Student: What surface does this nanobody cover on its target, a DUF1905 domain-containing protein from Actinomycetota?

Target: MSAAFTFTATVWLWNGDSAWHFISLPEDVADEIEAITHGHTRGFGSVPVEVRSADVTWKTSIFPDRKSGTYLLPLKKQVRQDLGGCEEDSRVTVTVRIREM

Starting nanobody: QVQLQESGGGLVMTGGSLRLSCAVSGRTSDIWVLAWFRQAPGKEREFVSGMLAVRGSTYSADSVKDRFTISRDKTKNTVYLQMNSLKPEDTAVYYCAAQTDVPEVMPLIPEEFDYWGQGTQVTVSS

Predicted starting complex, target first:
Amino acid sequence: MSAAFTFTATVWLWNGDSAWHFISLPEDVADEIEAITHGHTRGFGSVPVEVRSADVTWKTSIFPDRKSGTYLLPLKKQVRQDLGGCEEDSRVTVTVRIREM
Amino acid sequence: QVQLQESGGGLVMTGGSLRLSCAVSGRTSDIWVLAWFRQAPGKEREFVSGMLAVRGSTYSADSVKDRFTISRDKTKNTVYLQMNSLKPEDTAVYYCAAQTDVPEVMPLIPEEFDYWGQGTQVTVSS
């Protein structure tokens, strides 16, 4: 059984040329993921994950962010639609599970 | 749609430098990764260097990471590949590519990139 982490986070927007939606992992979750995945990450230091929120499940990657000291989890458009909308400042509860490294 | 146009290729001596440019146009707001690939004669197309559109994090292949630098000028919608200390084995057609969706796994392989330029030739002579 791979490790799973449940938390609630606030959706924020990267308003560069690409209007991407993100949540940030809590520091304690990020520290634990870093410990588990040390030396085994993919390009850009990314970690492949499966994410669940309510009855929606999807696969993506989380990306380390030096500015915040944690990981960013992107919320792509189709996922936001499936969740009934994840607009800026919305709170979402997710369970993140590390996938095969 | 996204359009990519490379320029700046040419002939250079071993130890020399070149800067490649990639003009990016179209629906640039959908871009997740901008990257450079290269294909030497008789070889598969391989990843060289890439940049996340968000926060500008970069990643380069081990064979070039000390010599090549990817950068972006957002005001001109242009991505650059600064190539220093060039070697004959860097001879290839260099391609600019864009990935417009976050994949389930973050692969740095050609099959995961949606848009491609036509390529620019770099030839490094002895």
């Amino acid at each position: 059984m791979s490790a799973a982490f449940t938390f609630t986070a606030t959706v924020w927007l990267w308003n560069g040329d690409s209007a991407w939606h993100f949540i940030s992992l809590p520091e304690d979750v990020a520290d634990e993921i870093e410990a588990i995945t040390h030396g085994h990450t993919r390009g850009f230091g990314s970690v492949p994950v499966e994410v669940r929120s309510a009855d929606v499940t999807w696969k993506t990657s989380i990306f380390p962010d030096r500015k915040s000291g944690t990981y960013l989890l992107p919320l792509k458009k189709q996922v936001r639609q499936d969740l009934g909308g994840c607009e800026e400042d919305s709170r979402v509860t997710v369970t993140v599970r590390i996938r095969e490294m | 749609q996204v359009q990519l146009q490379e320029s700046g290729g040419g002939l250079v001596m071993t130890g020399g430098s070149l800067r490649l440019s990639c003009a990016v146009s179209g629906r640039t707001s959908d871009i997740w990764v901008l990257a450079w690939f290269r294909q030497a004669p008789g070889k598969e197309r391989e990843f060289v260097s890439g940049m996340l559109a968000v926060r500008g994090s970069t990643y380069s292949a081990d064979s070039v990471k000390d010599r090549f630098t990817i950068s972006r000028d957002k005001t001109k919608n242009t991505v650059y590949l600064q190539m220093n200390s060039l070697k004959p084995e860097d001879t290839a057609v260099y391609y600019c590519a864009a990935q417009t969706d976050v994949p389930e796994v973050m692969p740095l392989i050609p099959e995961e990139f949606d848009y491609w330029g036509q390529g620019t030739q770099v030839t490094v002579s002895s």

Tutor: It covers a largely aromatic patch: the target's F22, F63 and P74 on strands, and W14, W20 and F44 in loops, along with charged residues such as K59 and D65. Numbering runs sequentially along each chain, with no antibody scheme. Every structure and outcome here is computed, and none is confirmed by experiment. Each mutant is compared with the best design so far, the working design.

Student: The binder's T28 in CDR1 grazes the target's D17 and S18, while L52 in CDR2 rests against F44 and F63. Is complex formation favoured or disfavoured by T28→H with L52→F?

Tutor: Strongly disfavoured, by prediction, and no reliable bound structure emerges. A rigid ring at 52 may crowd the two target phenylalanines, though either mutation could be responsible.

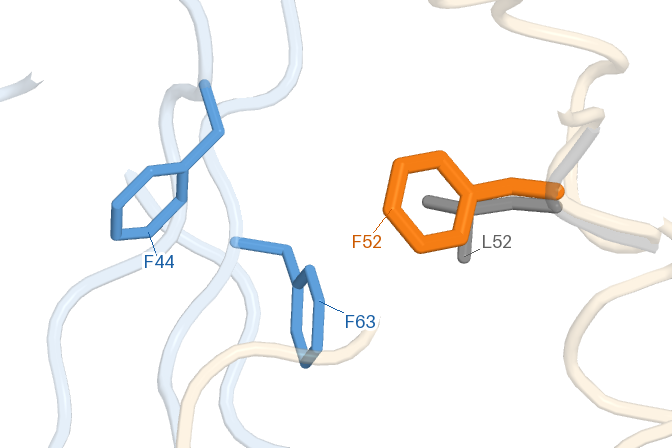
L52→F beside the target's F44 and F63, with the old side chain gray, the new one orange and target residues blue. Throughout, dashed lines are the polar contacts of just the one model drawn; the text counts only contacts that most of the models share.

Student: The binder's W32 contacts the target's W20, F22, F63 and P74. Its R55 touches W14 and the like-charged K67, and forms a salt bridge with D65. If I order W32→V with R55→Y, should I expect better or worse binding?

Tutor: Far worse; predicted binding drops, and the placement is uncertain. Valine probably cannot cover what tryptophan does, and tyrosine gives up the charge pairing.

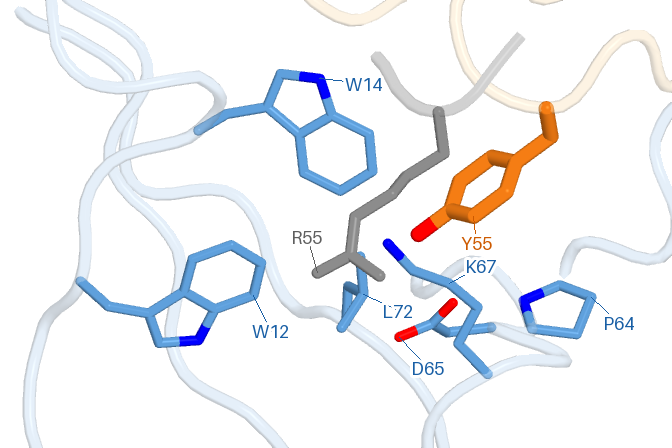
R55→Y among the target's W12, W14, D65 and K67.

Student: The binder's P103 in CDR3 brushes the target's T60 and S61. What does P103→I do to affinity, combined with L52→F at the F44 and F63 contact?

Tutor: It lowers predicted affinity sharply, leaving no dependable pose. Suspicion falls again on phenylalanine at 52, but losing proline might also loosen CDR3.

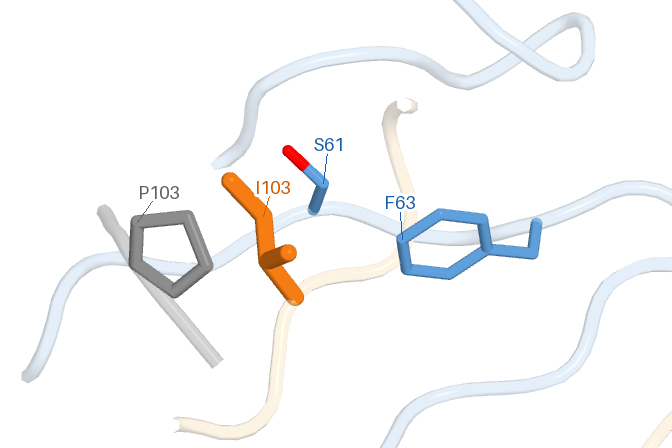
P103→I overlaid on the earlier pose, near the target's S61 and F63.

Student: Tell me plainly whether L52→V with R55→W helps or harms. They replace the leucine on the target's F44 and F63 and the arginine paired with D65.

Tutor: Neither, really; modelled binding is about the same, so the working design stays. V52 keeps F44 but loses F63. W55 gives up the salt bridge and lies against the target's W14, F22, F63 and L72, while the binder's V54 gains a backbone hydrogen bond to W14. The added aromatic packing may offset the losses.

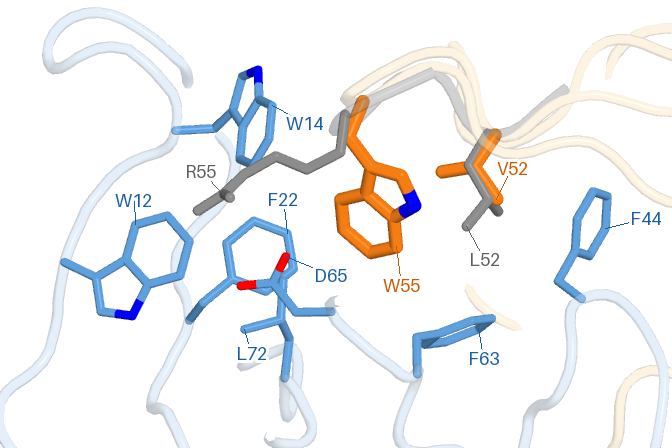
R55→W and L52→V with the target's W14, F22, F44, F63 and L72.

Student: Does W32→A with L52→W weaken or strengthen the grip? Both original residues touch the target's F63, along with other aromatics.

Tutor: It greatly weakens the predicted grip, and the complex has no trustworthy structure. Alanine likely leaves a gap at 32 that a bulky ring at 52 cannot make up for.

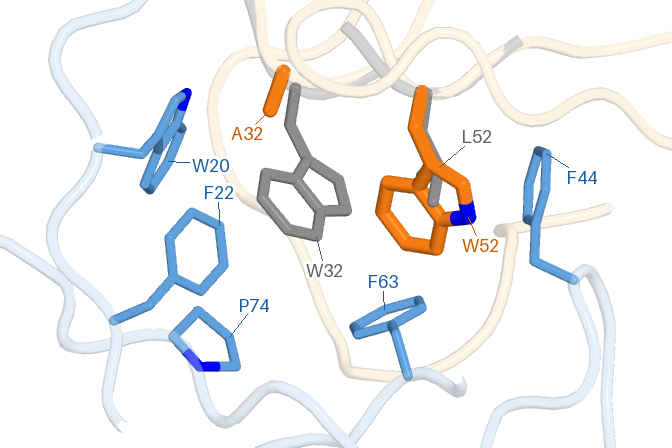
W32→A and L52→W overlaid on the earlier pose, with the target's W20, F22, F44, F63 and P74.

Student: In CDR2, V54 nestles against the target's W14, W20 and F22, and T58 just reaches F44. Were the binder to carry V54→S and T58→Y, how would it fare?

Tutor: Far worse than the working design, the prediction says, without settling on a pose. Small, polar serine is plausibly a poor partner for three aromatic rings, although the added tyrosine could also interfere.

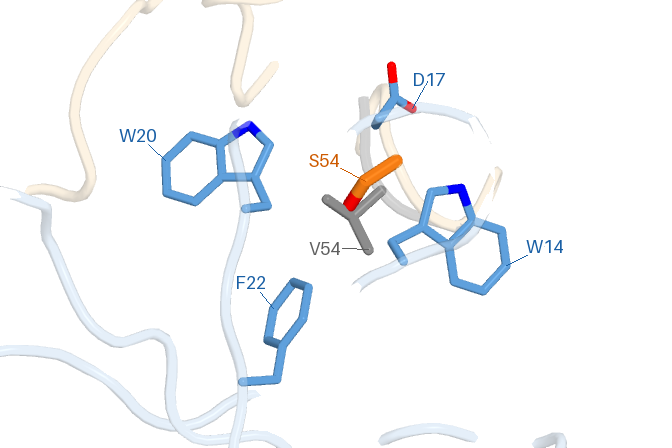
V54→S near the target's W14, D17, W20 and F22.

Student: The binder's G50 skims the target's F44, while E104 lies against K59 and makes a backbone hydrogen bond to R99. Do G50→N and E104→M favour or disfavour the complex?

Tutor: They heavily disfavour it in the computation, and new contacts cannot be assigned. There may be little room at 50, and methionine removes a negative charge near two basic target residues.

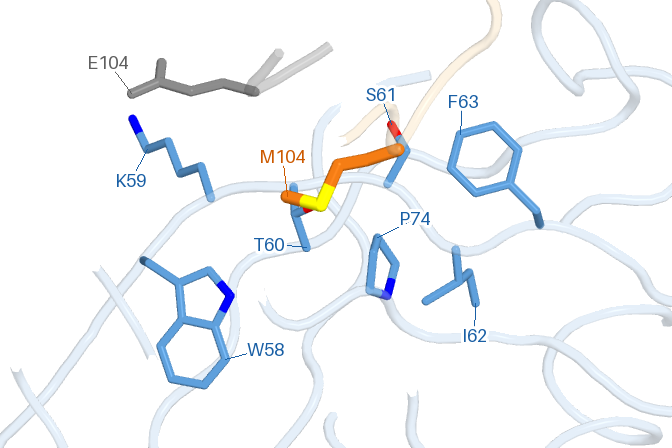
E104→M overlaid on the earlier pose, near the target's K59, T60, S61 and F63.

Student: I'm considering ordering G50→S with V105→A. The glycine lightly touches the target's F44, and the valine R42, S61 and R99. Is binding better or worse?

Tutor: Worse; computed binding drops. S50 still only skims F44, and A105 has no stable target contact. Losing valine's light touch may matter, but these small contact changes don't clearly explain the result.

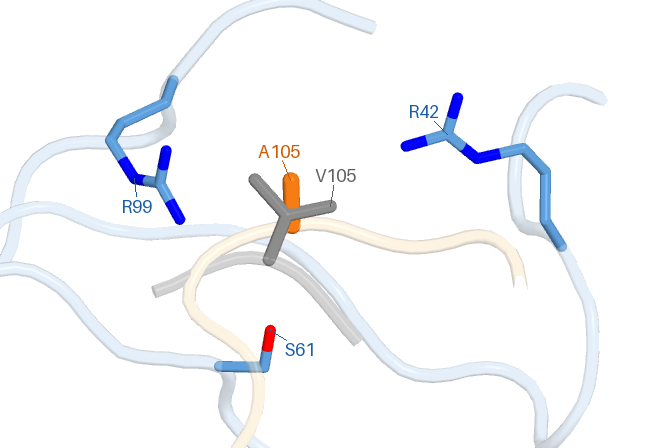
V105→A with the target's R42, S61 and R99.

Student: What happens to affinity with R55→Y and E104→M, replacing the binder's charged partners for the target's D65 and K59?

Tutor: Predicted affinity falls steeply, with no credible bound arrangement. Removing two complementary charges is a reasonable explanation, but their separate costs are unknown.

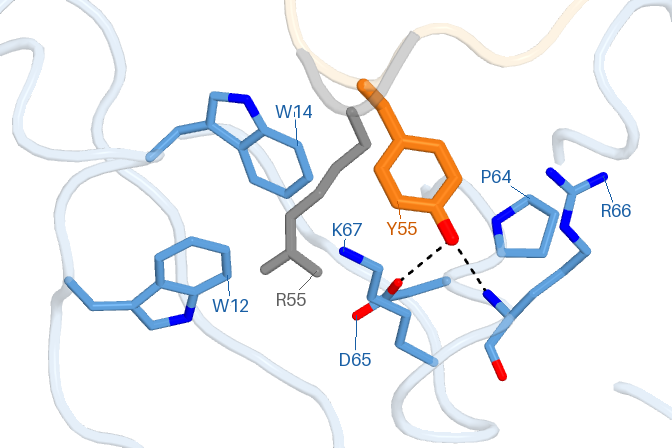
R55→Y near the target's W14, D65, R66 and K67.

Student: The binder's V54 sits on the target's W14, W20 and F22, and T100 grazes W20. Plainly, does V54→D with T100→L help or harm?

Tutor: It harms modelled binding, and the pose is unresolved. Burying aspartate among aromatic rings would strip water from its charge with little in return, which may be the cause, though the leucine could contribute.

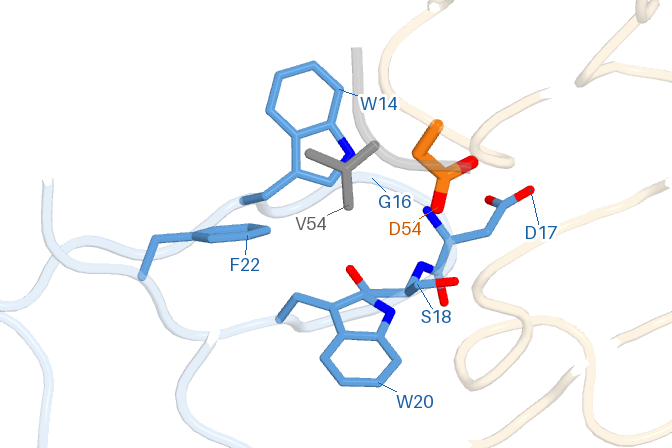
V54→D overlaid on the earlier pose, among the target's W14, D17, W20 and F22.

Student: The binder's D30 hardly reaches the target's W20, while E104 contacts K59 and R99. Is the grip weaker or stronger with D30→L and E104→G?

Tutor: Much weaker, as predicted, with no reliable interface to inspect. Glycine removes the side chain beside K59 and may make CDR3 too flexible. Again, though, the mutation at 104 has company.

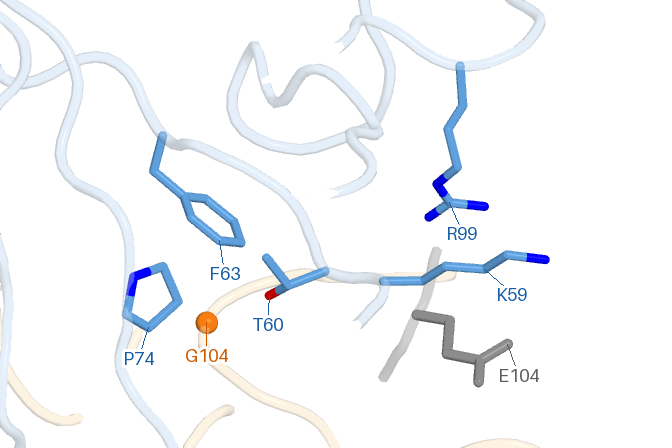
E104→G overlaid on the earlier pose, with the target's K59, T60 and R99.

Student: The binder's V102 leans on the target's W20 and P74, and L52 on F44 and F63. How would a mutant carrying L52→P and V102→T fare?

Tutor: It is expected to fare far worse, and its position on the target is unclear. Proline could distort the CDR2 backbone, while threonine puts a hydroxyl into a nonpolar contact.

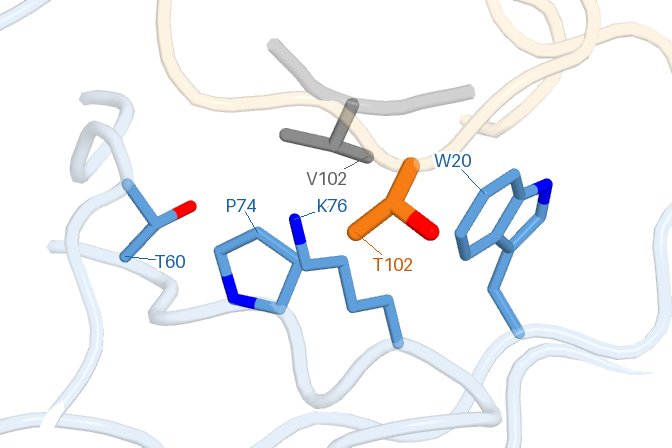
V102→T overlaid on the earlier pose, near the target's W20, T60, P74 and K76.

Student: Is complex formation favoured by T28→I with L52→M, or disfavoured? The threonine brushes the target's D17 and S18, and the leucine meets F44 and F63.

Tutor: Favoured in the prediction, so this mutant becomes the working design. I28 makes no lasting contact, and M52 keeps both phenylalanines. In CDR3, V105 now rests on the target's R42, and M106 settles against G43 with a hydrogen bond between their backbones. Flexible, unbranched methionine may fit where rings seem not to, but I28 could share the credit.

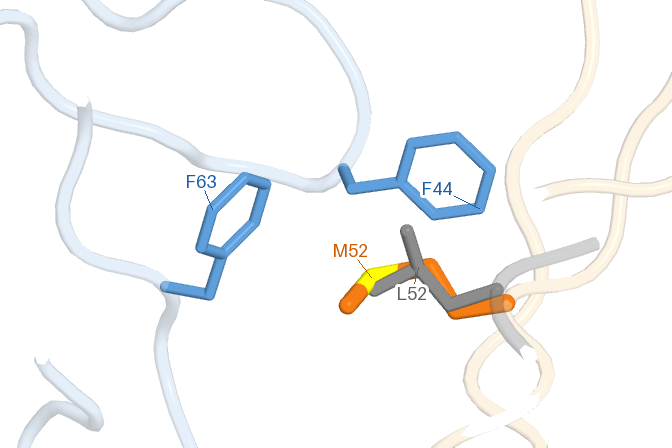
L52→M with the target's F44 and F63.

Student: Suppose I order D30→M with G50→F on that background. The old residues make only glancing contact with the target's W20 and F44, respectively. Better binding or worse?

Tutor: Far worse by computation, with no convincing pose. Every mutant replacing G50 so far loses ground, which suggests tight space there, although each carries another mutation.

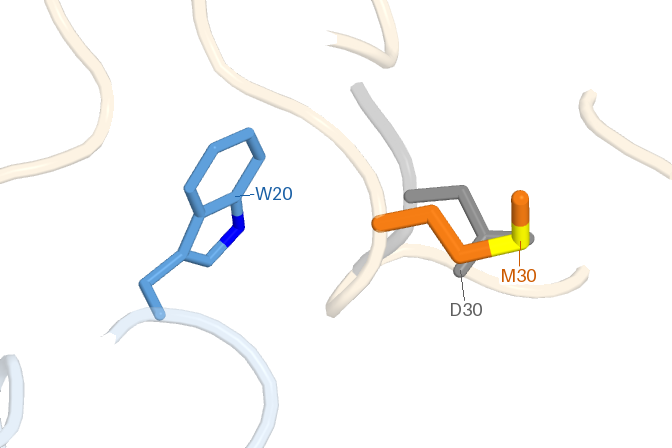
D30→M beside the target's W20.

Student: In the working design, R55 touches the target's W12 and W14 and pairs with D65 near K67, while Y59 covers G43 and F44. What do R55→Y and Y59→R do to affinity?

Tutor: They lower predicted affinity. Y55 hydrogen-bonds to D65 and touches L72, and R59 keeps only F44. The binder's W32 gains contact with P74, and V54 a backbone hydrogen bond to W14. However, its V105 loses the target's P48, and M106 and L108 lose G43. The missing salt bridge and looser CDR3 packing probably outweigh the gains.

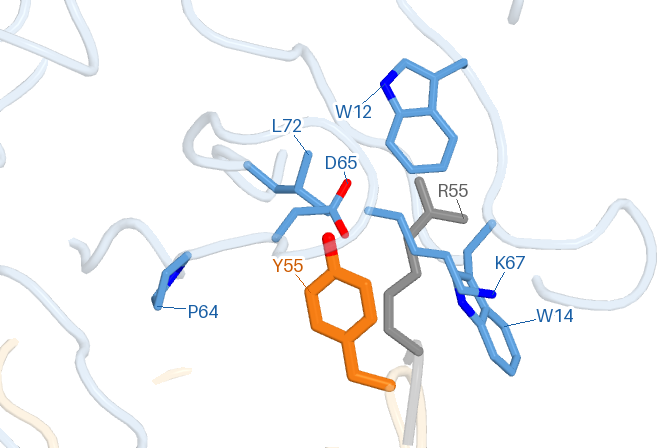
R55→Y with the target's W12, W14, D65, K67 and L72.

Student: Neither P107 nor I109 in CDR3 touches the target consistently. Tell me whether P107→D with I109→T helps or harms.

Tutor: It helps predicted binding greatly, and both mutations join the working design. D107 forms a salt bridge with the target's R42, T109 makes no steady contact, and the binder's V54 loses its packing against W20. The new charge pair is the likeliest reason, though replacing proline or isoleucine might also benefit the loop.

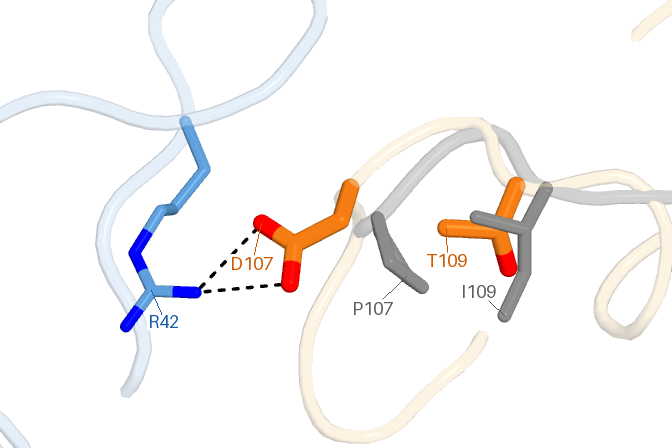
P107→D and I109→T with the target's R42.

Student: Which design is best overall?

Tutor: The one carrying T28→I, L52→M, P107→D and I109→T. It is predicted to bind far better than the starting nanobody, with a confidently modelled interface.

Final sequence: QVQLQESGGGLVMTGGSLRLSCAVSGRISDIWVLAWFRQAPGKEREFVSGMMAVRGSTYSADSVKDRFTISRDKTKNTVYLQMNSLKPEDTAVYYCAAQTDVPEVMDLTPEEFDYWGQGTQVTVSS

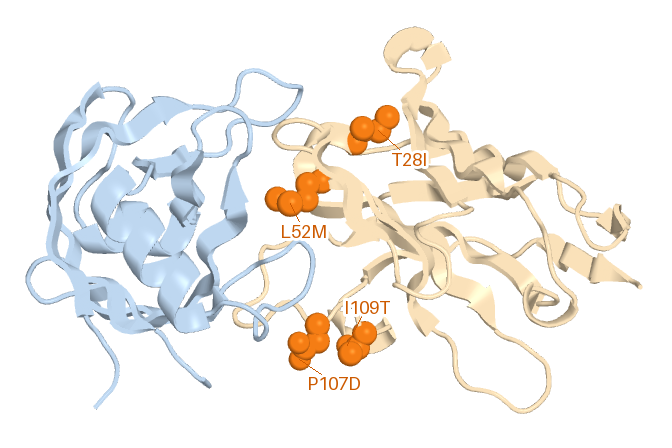
The final complex, with the target pale blue, the binder pale orange and side chains that differ from the start as orange spheres.

Student: So what does this target want from a binder?

Tutor: The predictions favour hydrophobic coverage of its aromatic patch. The binder supplies a broad ring at W32 for W20, F22 and F63, flexible M52 and M106 for F44 and F63, compact V54 for W14 and F22, and V102 for W20 and P74. Its Y59 and L108 cover the target's G43 and F44.

Around that core, they favour complementary charges: the binder's R55 with the target's D65, and acidic D101, E104 and D107 near K76, K59 and R42, respectively. Tryptophan at 55 appears tolerable, at least alongside valine at 52.

Because the mutations come in pairs, the cautions are inferences. The predictions argue against rings or proline at binder position 52, enlarging G50, shrinking W32, polar replacements for V54 or V102, tyrosine at 55, and giving up E104.